Student: What is the target, and where does the binder sit?

Tutor: It is an SIS domain-containing protein from Holdemania. The 93-residue minibinder starts out modelled against a largely helical surface that mixes aromatic and positively charged side chains. All structures and effects on binding here are computed, not measured.

Student: Here is the target: MNIRERLRNTHSLSANERTIAEYLLNQTTEAVGMDYHQLAERCHVSVSCVFRLCRKLEVKGFNELKLRLSKELNEELSRYRNVDFSMPFGADDSLESLTNSLANVYKQTIDDTIRMLDIQEFKAVVSVLTQAPRIFFIGSGSNLLIGQSLMQKLQEIGVNIHVPSEFADGRLVCSSAEAGSAALVVSYAGISSYMLECVKELRLRKVKIILISSRLDQKLHYFADYRLYLCSKENPQMKIANFSSSCSAQFLCDLLFSAYFQQNYERFWQYRKKKTYL

And the starting binder: GDDDEEDEAVDKLILDTLQEKLEIAKKIKDSEDRDNRVWFVVVDGIDVVKEKKSKKDVDDFKNQVEKFLKENSKLFSDIFKKALRDEVEEQLS

In silico complex, binder last:
């Protein structure tokens, strides 16, 4: 969902926050020329309402909101509309219709993940990963399978990361982590007390925490050093499967691998080739 | 083991995290981005301290935010400082 759609459809907005949202939608060209003080004054609301709106929209602040609004204002290409991330097909749909519907979920998921990507934050994450003495992948359930996929790709270029098995207590792994290590923490579809305990242990150990999450477990975000956002648009209570969340998480991990590889492209390529001949 | 020592380590973590993130945020050169980051760090921390709350933890959090604003008063407008103080009081009262 693009930023204009989020402005229309976020149901948790207060009356004053809705006033700002409607001004942004109706007077976009004027609004993108303002700072947050000017916007608050124009809408006759406190500056806190602008900050609350930005937080509920999951943007870093009004500067990011303006940039995304400006970008969307200039977009002329059609987008995939009416994509149902939770129930992408019905019982009576033909296989052809089902195929197309699921493909559209994946295409929209990748596009939305890219739109949420902060390139400067992403570059910082790659730098942390390349410099860390150890890298951990922390997740639960199906997220561990995504971590194992990343681990296999990195292992083929001579880079080892630790993905605790589903039978290991990840909290114990976190509590013994070496200071200065980096942790990729993948969490979506709500808060888990297990994940929060892991993140707190990592913080106590002075591990750099890279949170890959759908929206906002504010408690996990509080402890994170870096944030990458998943497109997670399934209704957690009424979904067939985690089509969007899993696709987004896999895409981000593959992008991290690719950017990591790129940091020393020729060395990793030679390692990959040498392993093939041996 | 000492249960009080474990509880104090968790309480200290919330306040140490707040301090660390605020020190990073104040170094942001763009004043609007800096204001947003400071506000988000504080409000995210409010959500954490509310769940763990004792009155002491809430008071310590409030005092640390106020100390930060006083020590860095020249970086922030009076409007921003008032808005942040009001938000902290509203959410933690």
């Amino acid at each position: 969902m693009n930023i204009r759609e989020r402005l229309r459809n976020t149901h948790s907005l207060s009356a004053n926050e809705r006033t700002i949202a409607e001004y942004l939608l109706n007077q976009t060209t004027e609004a993108v020329g303002m700072d947050y003080h000017q916007l608050a004054e124009r809408c006759h609301v406190s500056v806190s309402c602008v900050f609350r709106l930005c937080r509920k929209l999951e943007v870093k602040g009004f500067n990011e909101l303006k940039l995304r609004l400006s970008k969307e204002l200039n977009e002329e290409l059609s987008r995939y509309r009416n994509v149902d991330f939770s129930m992408p097909f019905g019982a009576d749909d033909s296989l052809e219709s089902l195929t197309n519907s699921l493909a559209n979920v994946y295409k929209q998921t990748i596009d939305d993940t890219i739109r949420m990507l902060d390139i400067q934050e992403f570059k910082a994450v790659v730098s942390v990963l390349t410099q860390a003495p150890r890298i951990f992948f922390i997740g639960s359930g199906s997220n561990l399978l995504i971590g194992q996929s990343l681990m296999q790709k990195l292992q083929e270029i001579g880079v080892n990361i630790h993905v605790p098995s589903e039978f290991a207590d990840g909290r114990l792994v976190c509590s013994s982590a070496e200071a200065g290590s980096a942790a990729l923490v993948v969490s979506y579809a709500g808060i888990s007390s297990y994940m929060l305990e892991c993140v707190k242990e990592l913080r106590l150990r002075k591990v750099k925490i890279i949170l890959i999450s759908s929206r906002l477990d504010q408690k996990l975000h509080y402890f994170a050093d870096y944030r990458l956002y998943l497109c997670s648009k399934e209704n957690p209570q009424m979904k067939i499967a985690n089509f969007s969340s899993s696709c987004s998480a896999q895409f981000l991990c593959d992008l991290l691998f690719s950017a990591y590889f790129q940091q020393n492209y020729e060395r990793f390529w030679q390692y990959r080739k040498k392993k093939t001949y041996l | 083991g000492d249960d009080d020592e474990e509880d104090e380590a968790v309480d200290k973590l919330i306040l140490d995290t707040l301090q660390e993130k605020l020190e990073i945020a104040k170094k942001i050169k763009d004043s609007e981005d800096r204001d947003n980051r400071v506000w988000f760090v504080v409000v995210d921390g409010i959500d954490v301290v509310k769940e763990k709350k004792s009155k002491k933890d809430v008071d310590d959090f409030k005092n640390q935010v106020e100390k930060f604003l006083k020590e860095n008063s020249k970086l922030f407008s009076d409007i921003f400082k008032k808005a942040l103080r009001d938000e902290v009081e509203e959410q933690l009262s």

Leu13, in binder helix 1, rests against target Lys200, Arg203, Leu204 and Phe223. What's the verdict on Leu13 to Met?

Tutor: Favorable: stronger predicted binding, so this variant becomes the incumbent, the design that further substitutions build on. Met13 keeps those neighbors except Lys200, while binder Arg37 comes near the like-charged target Arg227. The contacts don't explain the gain.

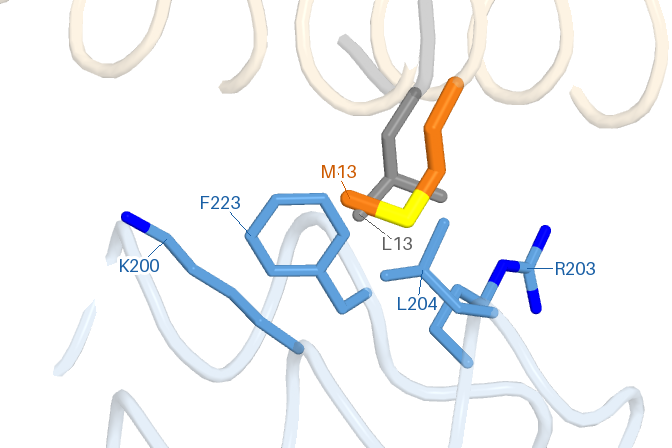
Leu13 to Met beside target Lys200, Arg203, Leu204 and Phe223, with the old side chain gray, the new one orange and target residues blue. Here and below, any dashes link polar atoms that lie close in one sampled model; some don't hold up in repeat predictions, and the text doesn't count them.

Student: In binder helix 2, Phe40 lies against target Cys54, Arg55 and Lys60, and Asp44 pairs with target Arg55 and touches Tyr222. Phe80, in helix 4, meets target Phe51. What do Phe40 to Lys, Asp44 to Ile and Phe80 to Glu together do to affinity?

Tutor: They lower predicted affinity sharply, leaving no reliable placement for the binder. Lysine near positive residues, a lost salt bridge and a charge against an aromatic ring could each hurt, but their effects can't be separated.

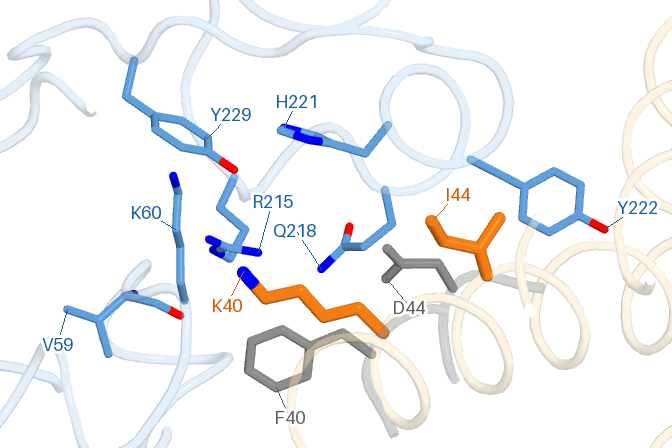
Phe40 to Lys and Asp44 to Ile, laid onto the earlier pose, near target Lys60, Gln218 and Tyr222.

Student: Asn36, in binder helix 2, touches target Phe51 and Gly61 and hydrogen-bonds to the backbone of Phe62. Which way, if any, would Asn36 to Ser move binding?

Tutor: Predicted binding stays about level, and the incumbent stands. Ser36 keeps only the Phe51 contact, so that hydrogen bond seems dispensable.

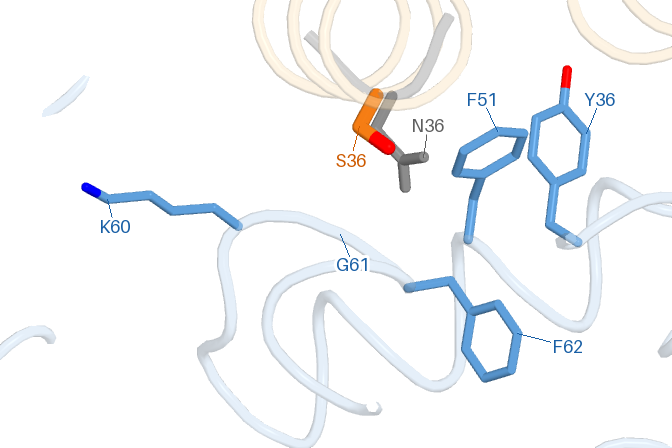
Asn36 to Ser near target Phe51, Gly61 and Phe62.

Student: Glu32, in binder helix 2, touches target Asp35, Tyr36 and Asn63, hydrogen-bonds to Tyr36's backbone and forms a salt bridge with Lys66. Does Glu32 to Leu weaken or strengthen the association?

Tutor: It weakens it greatly in the prediction, and no dependable pose emerges. Leucine's side chain can't hydrogen-bond, which suggests this spot needs a polar group.

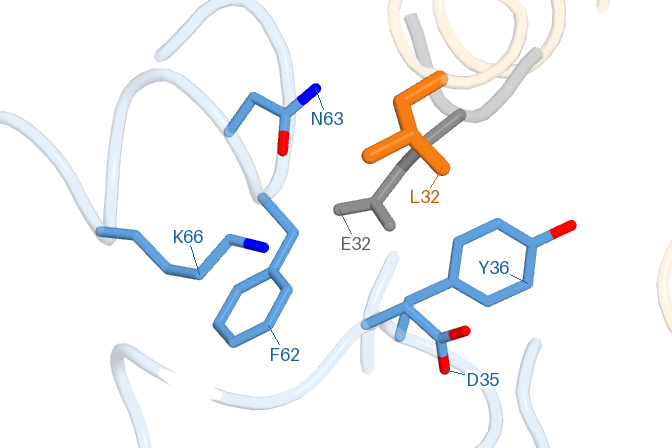
Glu32 to Leu, laid onto the earlier pose, among target Asp35, Tyr36, Asn63 and Lys66.

Student: Next door, binder Asp33 sits against target Asn63 and hydrogen-bonds to it. Does Asp33 to Phe make the binder less effective?

Tutor: Yes, it is predicted to be far less effective, and its position becomes uncertain. A bulky ring probably fits poorly where a small carboxylate accepts a hydrogen bond.

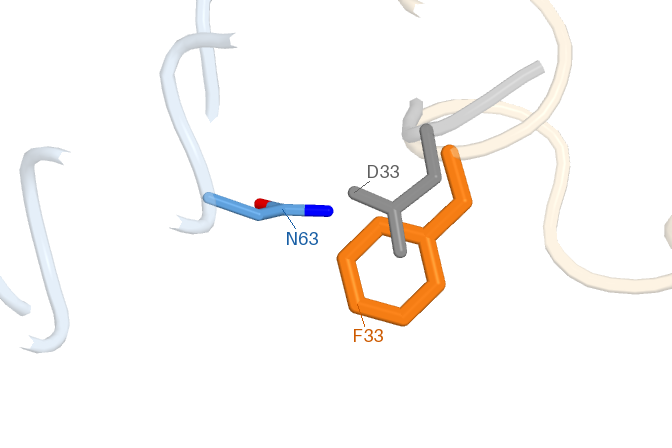
Asp33 to Phe beside target Asn63.

Student: Back at binder Glu32, whose charge lies between target Lys66 and Asp35, how would Glu32 to Gln change engagement?

Tutor: Modelled engagement is essentially unchanged, so Glu32 stays. Gln32 still touches Asp35 and Tyr36 and keeps the backbone hydrogen bond, but loses Lys66 and Asn63. The pose shifts, and binder Met13 loses its packing. Set beside leucine, this suggests hydrogen bonding matters more here than charge.

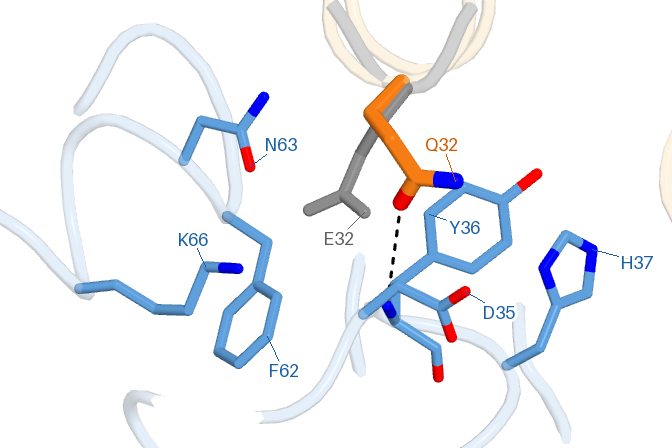
Glu32 to Gln among target Asp35, Tyr36, Asn63 and Lys66.

Student: Binder Thr17, in helix 1, touches target Tyr222, as does binder Asp44, the partner of target Arg55. Lys70, in binder helix 3, has no lasting contact. What's the verdict on Thr17 to Val, Asp44 to Ser and Lys70 to Glu?

Tutor: Unfavorable: much weaker predicted binding, without a trustworthy pose. Both variants that replace Asp44 fare badly, which hints at its salt bridge, though neither isolates it.

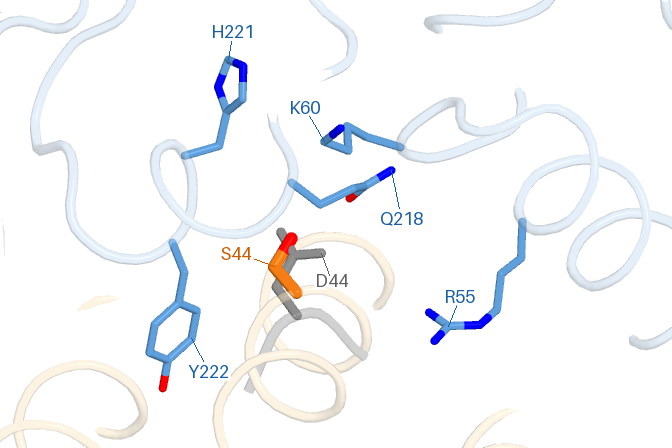
Asp44 to Ser near target Arg55, Lys60 and Tyr222.

Student: Ala83, in binder helix 4, only grazes target Val47 and Ser48. What does Ala83 to Met do to affinity?

Tutor: It lowers computed affinity steeply, and the binder finds no convincing fit. There is probably too little room for a long side chain, so a light contact needn't mean an empty pocket.

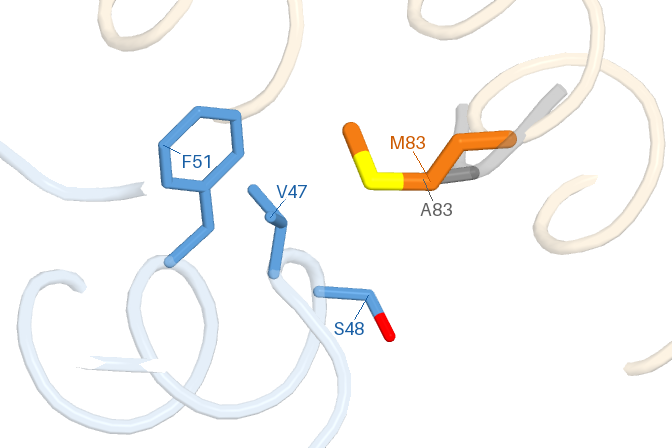
Ala83 to Met near target Val47, Ser48 and Phe51.

Student: Binder Asn36 bonds to target Phe62's backbone, binder Phe40 covers target Cys54, Arg55 and Lys60, and Val58, in binder helix 3, makes no consistent contact. In what direction would Asn36 to Ser, Phe40 to Asn and Val58 to Met move binding?

Tutor: Upward, by prediction, and all three enter the incumbent. Asn40 hydrogen-bonds to target Arg55 and the backbone of Lys60, while binder Ser36 only brushes the surface and Met58 has no steady partner. Binder Ser77 gains a hydrogen bond to target His37, although binder Asp47 loses its salt bridge to Arg55 and binder Asp33 its packing against target Asn63. Binder Lys21 also moves clear of the like-charged target Arg227. Since Ser36 alone changes little, Asn40's bonds are a plausible cause, but an unproven one.

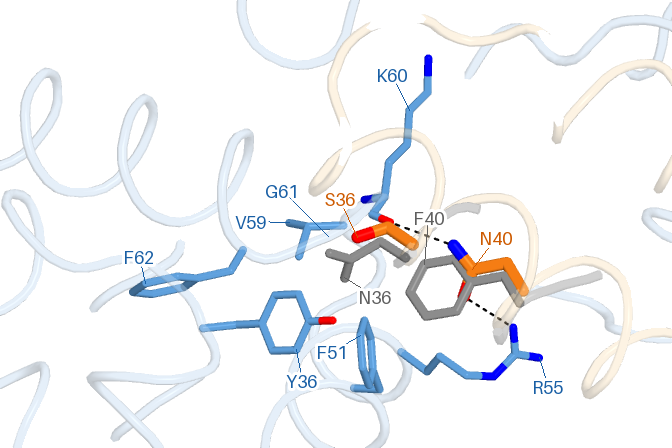
Phe40 to Asn and Asn36 to Ser near target Phe51, Arg55, Lys60 and Phe62.

Student: Glu51, in binder helix 2, lies along target Lys219 in a salt bridge. Does Glu51 to Met weaken or strengthen the association?

Tutor: Neither, to any meaningful degree, in the prediction, so the incumbent remains. Met51 still touches Lys219 and some helix 1 packing slips. The salt bridge apparently contributes little.

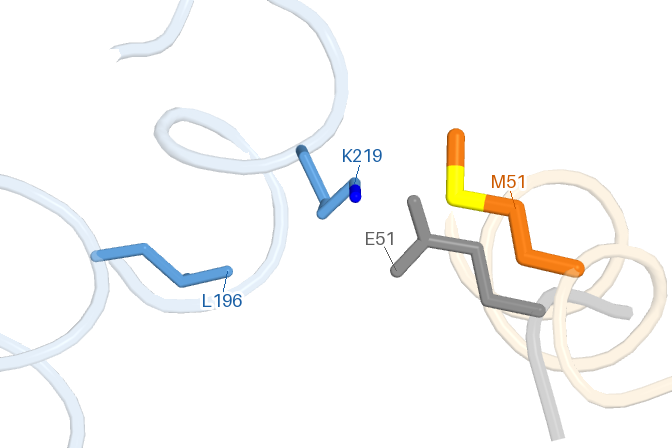
Glu51 to Met near target Leu196 and Lys219.

Student: Binder Glu51 pairs with target Lys219, while in binder helix 4, Phe80 meets target Phe51 and Glu87 pairs with target Arg52. Do Glu51 to Asp, Phe80 to Leu and Glu87 to Leu make the binder less effective?

Tutor: Yes, predicted binding is weaker. Asp51 keeps the salt bridge and Leu80 still reaches Phe51, but Leu87 loses Arg52, and binder Ile14 leaves target Phe223. The missing Arg52 pairing is a likely cost, though the smaller side chain at 80 may share the blame.

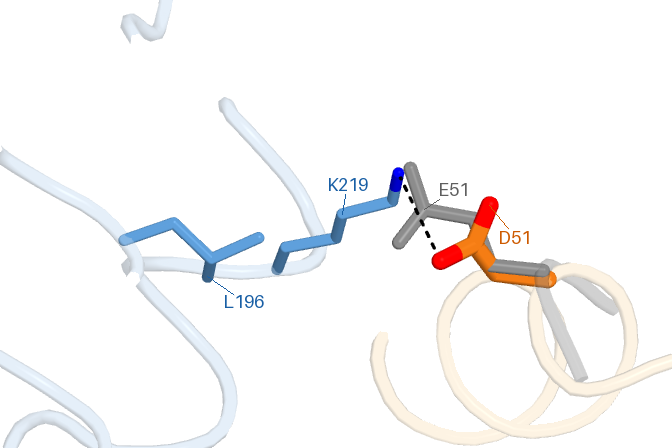
Glu51 to Asp near target Leu196 and Lys219.

Student: Val43, in binder helix 2, leans on target Arg55. How would Val43 to Ala change engagement?

Tutor: It strengthens modelled engagement and joins the incumbent. Ala43 still touches Arg55, and binder Asp47 regains its salt bridge there, while binder Met13 and Ile14 lose contact with target Leu204 and Tyr222, respectively. The smaller side chain may let the arginine settle among its polar partners.

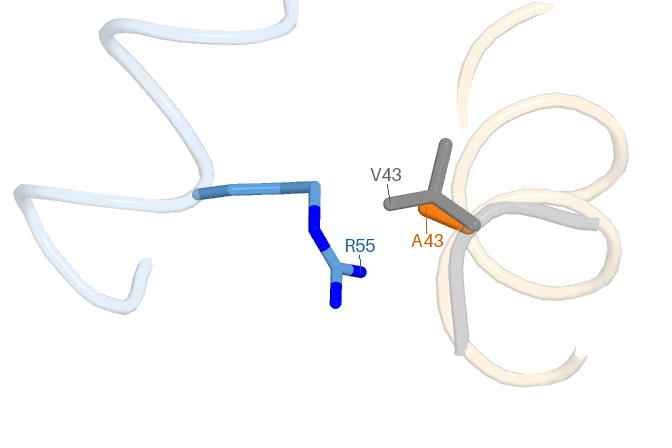
Val43 to Ala beside target Arg55.

Student: Val10, in binder helix 1, has no stable contact with the target. What's the verdict on Val10 to Thr?

Tutor: Unfavorable: weaker predicted binding. Thr10 gains a hydrogen bond to target Lys200, so the contacts don't account for the decline.

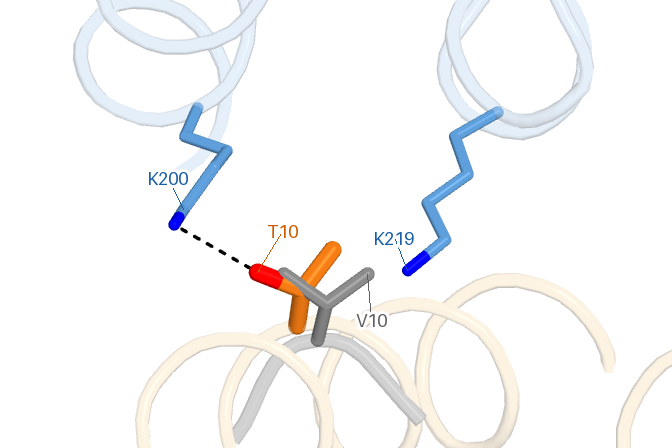
Val10 to Thr near target Lys200 and Lys219, with the old binder laid onto the new pose.

Student: Ser77, in a binder loop, hydrogen-bonds to target His37. What does Ser77 to Thr do to affinity?

Tutor: It lowers expected affinity a great deal. Thr77 scarcely reaches His37 and the bond is gone, perhaps because the extra methyl group turns the hydroxyl away.

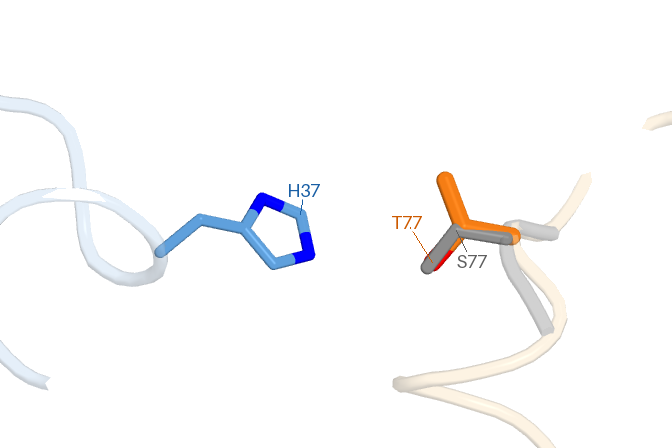
Ser77 to Thr beside target His37.

Student: Which design comes out best overall?

Tutor: The one carrying Leu13 to Met, Asn36 to Ser, Phe40 to Asn, Val43 to Ala and Val58 to Met. It is predicted to bind far better than the start, with a confidently modelled interface. Its sequence is: GDDDEEDEAVDKMILDTLQEKLEIAKKIKDSEDRDSRVWNVVADGIDVVKEKKSKKDMDDFKNQVEKFLKENSKLFSDIFKKALRDEVEEQLS

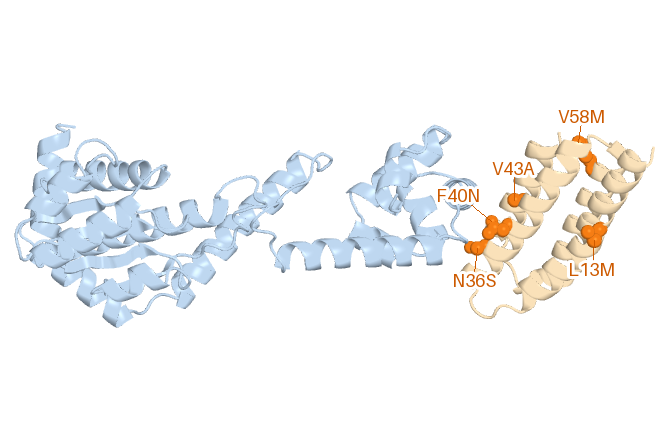
The final complex, with the target pale blue, the binder pale orange and side chains that differ from the start as orange spheres.

Student: So what does this target want from a binder?

Tutor: The predictions favor an interface carried by binder helices 2 and 4 and nearby loops. Around target Arg55, they favor the binder's polar Asn40, small Ala43 and acidic Asp44 and Asp47. Binder Glu87 and Glu90 pair with target Arg52, aromatic binder Trp39 and Phe80 cover target Phe51, and binder Ile79 meets target His37 and Val47. Near target Tyr36 and Asn63, they favor hydrogen-bonding side chains on the binder: Asp30, Asp33, Asp35 and either Glu or Gln at 32. They also favor keeping binder Ser77 for target His37, where even threonine is costly. They argue against hydrophobic replacements at binder positions 32 and 33, against bulk at 83 and, less certainly, against removing the acids that face the two arginines.